Q: Which surface of the target does this binder cover?

A: It covers a long loop, a nearby strand, and the helix and tail at the C-terminal end of a phage gp6-like head-tail connector protein from Hyphomicrobiales.

Q: The target sequence is: MRSLVEILTPAASAALTTLARVKGELDIKTKDDDEVLLAKINEASSDIEAALGFRVPKEDVKETFWHDTVSLPAAPISRTGLGTPPETTLFLSRKKVRSIASVVVDDETLDPSEYRVDGDAGLLDRLDSDGYPCVWRFCKSVIVTMTAGYILPGSSGRDLPYGIEGAVVALVSSYWASKGRDTTLRSEEIPGVIRRDYWVGAVGDPELLPPRILASLVQFRRFIAAVA

The starting design, a helical minibinder of 89 residues, is: HHISNEEALELSLKGEKVIKELREILEANPDSYEVYYTYDQAVKAYQYIFEKILTALQKGDQKSLRAAVAELRQFIQAAEKLRDDLRAQ

What are the comparisons based on?

A: Both the structures and the outcomes judged from their interfaces are computed, not measured.

Q: Is the first step, R23K in the binder's first helix, likely to gain or lose affinity?

A: Likely to lose it. R23 rests against target A226 and hydrogen-bonds to its backbone. Lysine keeps the charge but may not reproduce that bond, though the variant cannot be placed reliably enough to tell. R23 stays.

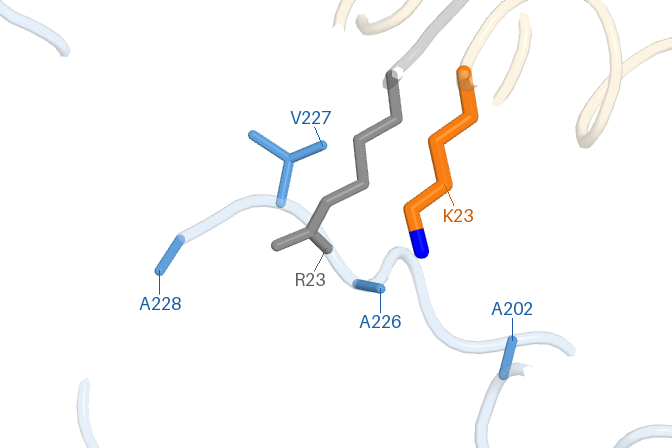
R23K near target A226 and V227, with the old side chain gray, the new one orange and target residues blue. Dashes in these pictures mark polar contacts in a single prediction; the text goes by what most predictions agree on, which may be fewer bonds.

Q: Is K44G, in the second helix, bad news for binding?

A: No, the prediction is neutral. K44 leans on target P85, while glycine only grazes P85 and P86. Elsewhere, binder R23 gains a hydrogen bond to the target's V227 backbone and binder E51 loses its salt bridge to target K95, changes that may offset each other. K44 is retained.

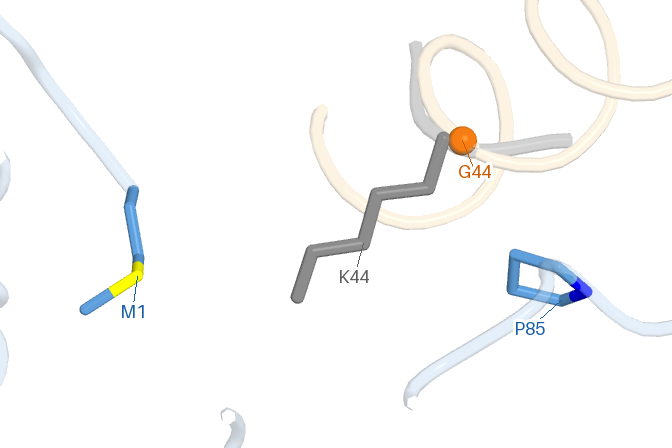
K44G beside target M1 and P85.

Q: Tell me plainly whether S12T, in the first helix, helps or harms.

A: It is predicted to help. Serine brushes target R221, threonine also brushes V218, and binder L54 comes to lie against R221. The added methyl group may improve the fit, though such light contacts explain little. This becomes the best design so far.

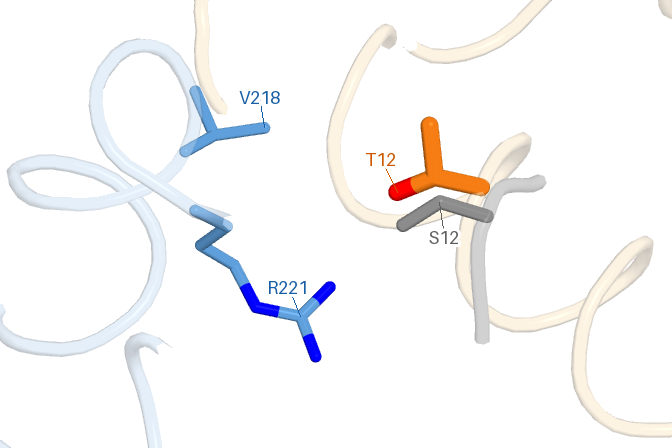
S12T beside target V218 and R221.

Q: How is affinity likely to respond to F50K, in the second helix?

A: It is likely to fall sharply. F50 lies against target R221, R222 and F223, and the lysine variant has no dependable modelled placement. A positive charge beside those arginines is a plausible cause. The edit is dropped.

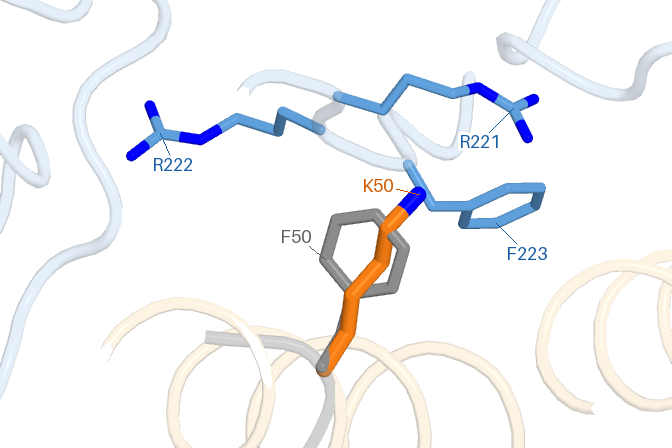
F50K with target R221, R222 and F223.

Q: Does A45M, in the same helix, spell trouble?

A: No, predicted binding rises. Alanine touches target L82, whereas methionine reaches G83 and P85 in the long loop. Its flexible, nonpolar chain may follow that surface better. A45M joins S12T in the best design so far.

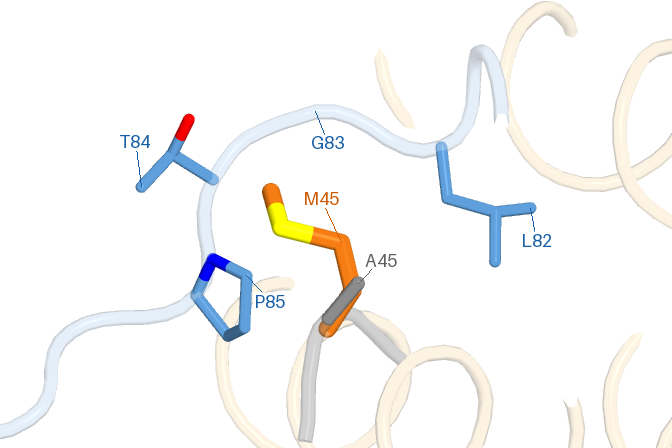
A45M along target L82, G83, T84 and P85.

Q: Do E51W and L54Y, together in the second helix, help or harm?

A: Neither, really, in the prediction. Tryptophan keeps E51's contact with target F91 and adds L123, but gives up salt bridges to K95 and R222. Tyrosine keeps L54's contact with target Q219 and loses R221. Gains and losses may balance, and neither edit is kept.

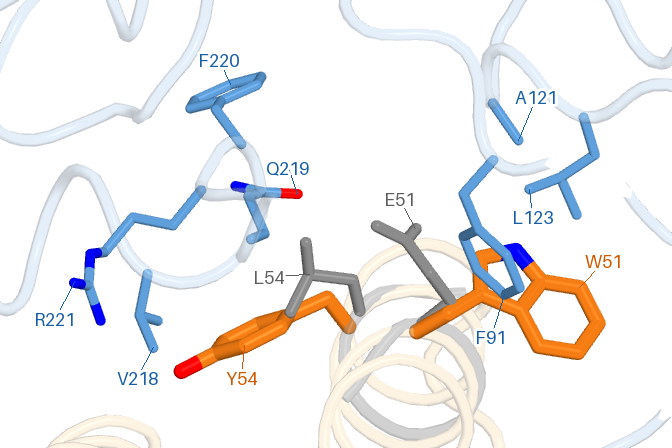
E51W and L54Y among target F91, L123, Q219 and R221.

Q: Would E16L, in the first helix, gain or lose affinity?

A: It is expected to lose a great deal. E16 forms a salt bridge with target R221 and sits against F223. With leucine, no trustworthy bound arrangement emerges, which suggests that R221 needs a polar partner here. E16 stays.

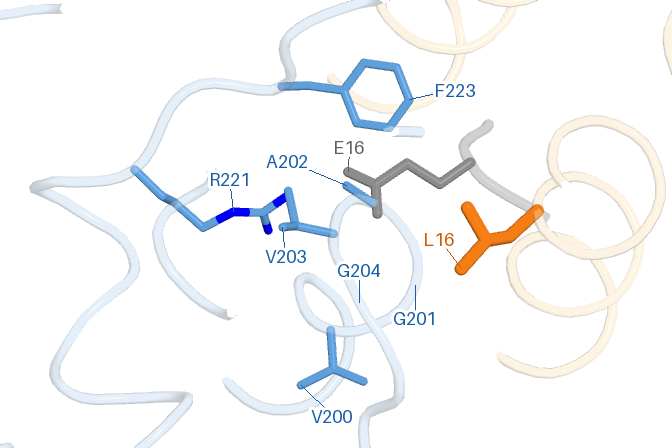
E16L near target V203, R221 and F223.

Q: Is L57Q, late in the second helix, bad news?

A: Yes, predicted binding suffers. Leucine nestles against target V218 and Q219, which glutamine hardly reaches, and binder N5 and E6 lose hold of target A215. This patch of target helix seems to prefer a nonpolar partner, so L57 remains.

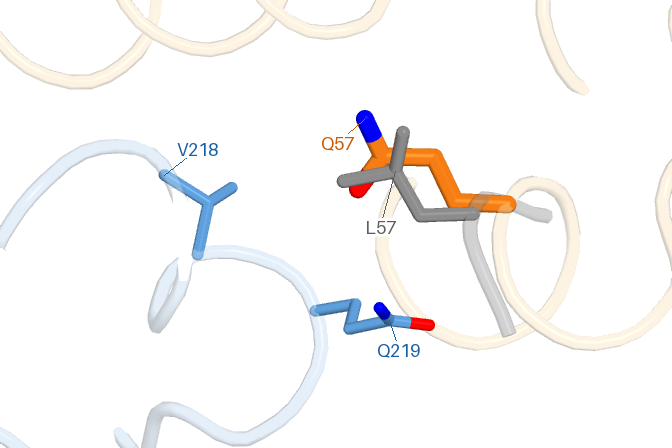
L57Q facing target V218 and Q219.

Q: Plainly, does Q41F in that same binder helix help or harm?

A: Neither, as modelled. Q41 contacts target P85, while phenylalanine turns to A74. Binder N5, Y33 and Y37 lose contacts, perhaps cancelling any benefit from the ring. The edit is not carried forward.

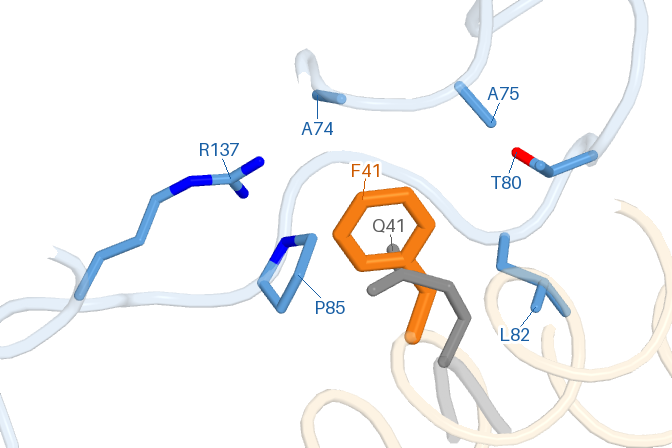
Q41F near target A74 and P85.

Q: Which way is affinity likely to move with E51Q?

A: Likely up. Glutamate touches target F91 and forms salt bridges with K95 and R222, whereas glutamine settles against L123. The contacts do not readily explain the gain, although a neutral amide generally costs less to draw out of water than a charge. E51Q enters the best design so far.

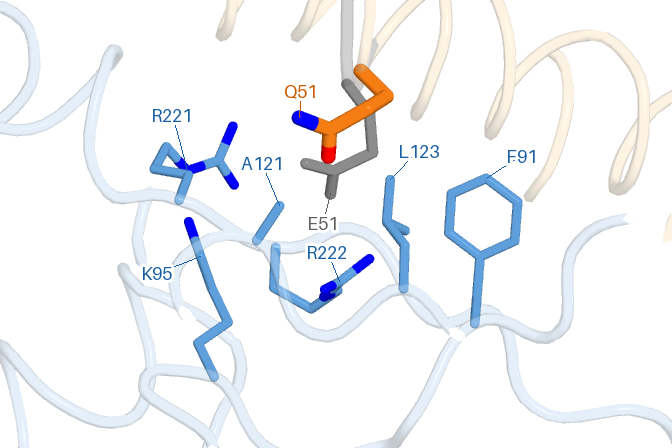
E51Q among target F91, K95, L123 and R222.

Q: The next step pairs L9V in the first helix with Y33I in the second. Bad news?

A: Yes, computed binding weakens. Valine preserves L9's contacts with target L214, A215 and V218. Y33 lies along target L72 and P73, but isoleucine only skims L72. Losing the ring may matter, yet neither edit can be blamed alone. Both are dropped.

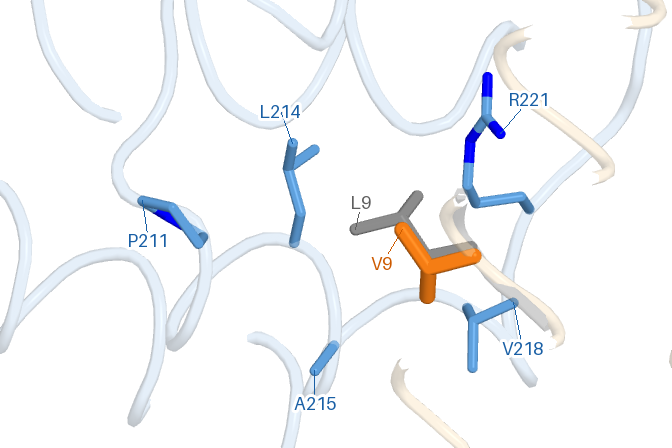
L9V beside target L214, A215 and V218.

Q: Does L57K help or harm?

A: It harms predicted binding severely. Lysine makes only glancing contact with target V218 and Q219, where leucine fits closely, and binder Q58 loses its hydrogen bond to the Q219 backbone. As with glutamine, a polar end seems unsuitable here, and a charged one more so. L57 stays.

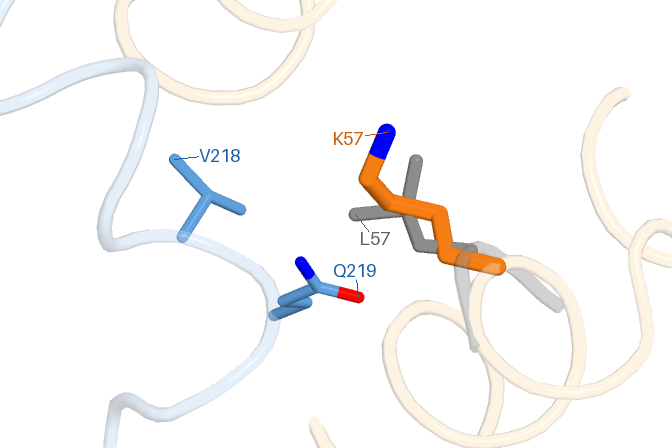
L57K facing target V218 and Q219.

Q: Are E16Q and M45L together likely to gain or lose affinity?

A: Likely to lose heavily. Q16 still touches target F223, but the salt bridge to R221 becomes a hydrogen bond. L45 meets target L82 instead of G83 and P85. The lost charge would fit the E16L result, though this step does not separate the edits. Neither is kept.

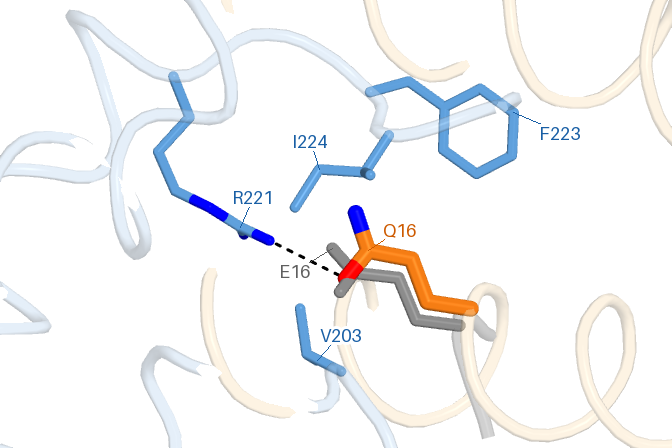
E16Q near target R221 and F223.

Q: Is combining Q41N with M45R bad for binding?

A: No, it is expected to make little difference. N41 hydrogen-bonds to target T80, which Q41 simply rests against. Arginine sits only loosely by target L82, G83 and P85, giving up methionine's closer fit. The new bond may compensate, and the best design so far is unchanged.

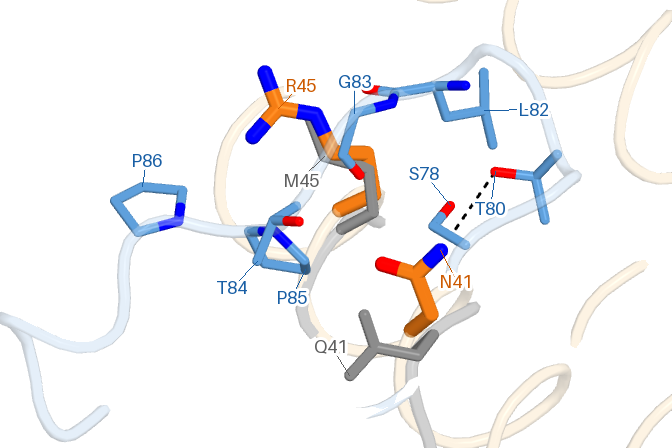
Q41N and M45R along target T80, L82, G83 and P85.

Q: Tell me whether F50N, paired with L82H in the binder's third helix, helps or harms.

A: The pair helps predicted binding greatly, and both edits are kept. N50 only brushes target F223, surrendering the ring's close fit against R221 through F223. Binder H82 preserves leucine's contacts with target T80 and L82 and adds a hydrogen bond to the T80 backbone. Binder K44 and Y48 also engage the loop further, around target P85 and E87. A better grip there may outweigh the lost ring, but neither edit can take the credit alone.

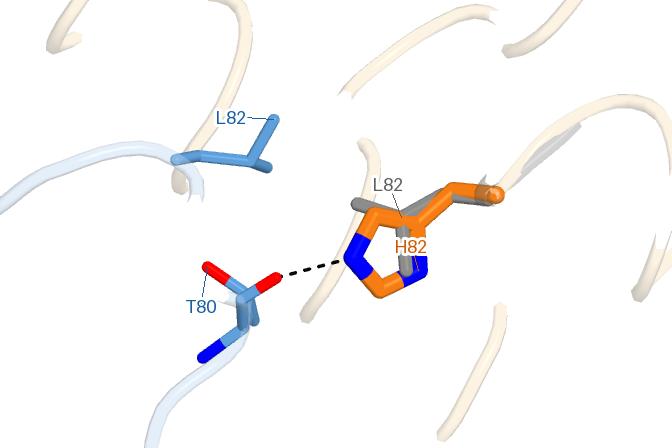
Binder L82H beside target T80 and L82.

Q: Which design comes out best overall?

A: The one carrying S12T, A45M, F50N, E51Q and L82H, which is predicted to bind far better than the start and has a confidently modelled interface.

Its sequence is: HHISNEEALELTLKGEKVIKELREILEANPDSYEVYYTYDQAVKMYQYINQKILTALQKGDQKSLRAAVAELRQFIQAAEKHRDDLRAQ

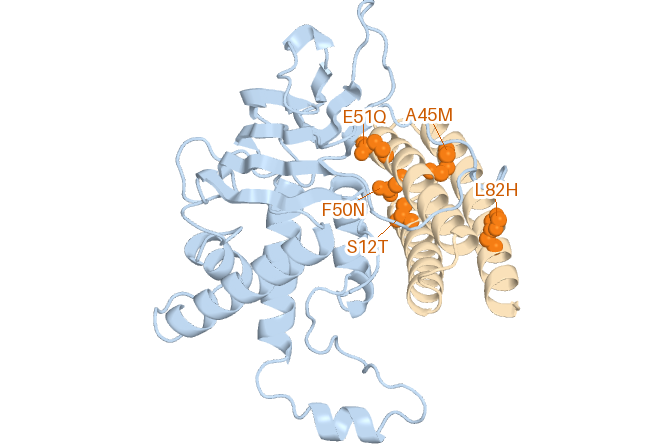
The whole final complex, with the target pale blue, the binder pale orange and side chains that differ from the start as orange spheres.

Q: What does this target want from a binder?

A: Along the target's C-terminal helix and tail, the predictions favor nonpolar side chains around V218, supplied by binder L9 and L57, and a negative charge facing target R221, supplied by binder E16. They also prefer threonine to serine at binder position 12, and arginine to lysine at 23.

Across the target's long loop and nearby strands, they favor methionine over alanine at binder position 45 and neutral glutamine at 51, with binder Y33, Y37 and Y48 providing aromatic contacts. Histidine at 82, bonding to the loop's backbone, is favored in combination with asparagine at 50.

They argue against lysine at binder position 50, polar or charged replacements at 57, removing the charge at 16, and shrinking 9 and 33 together.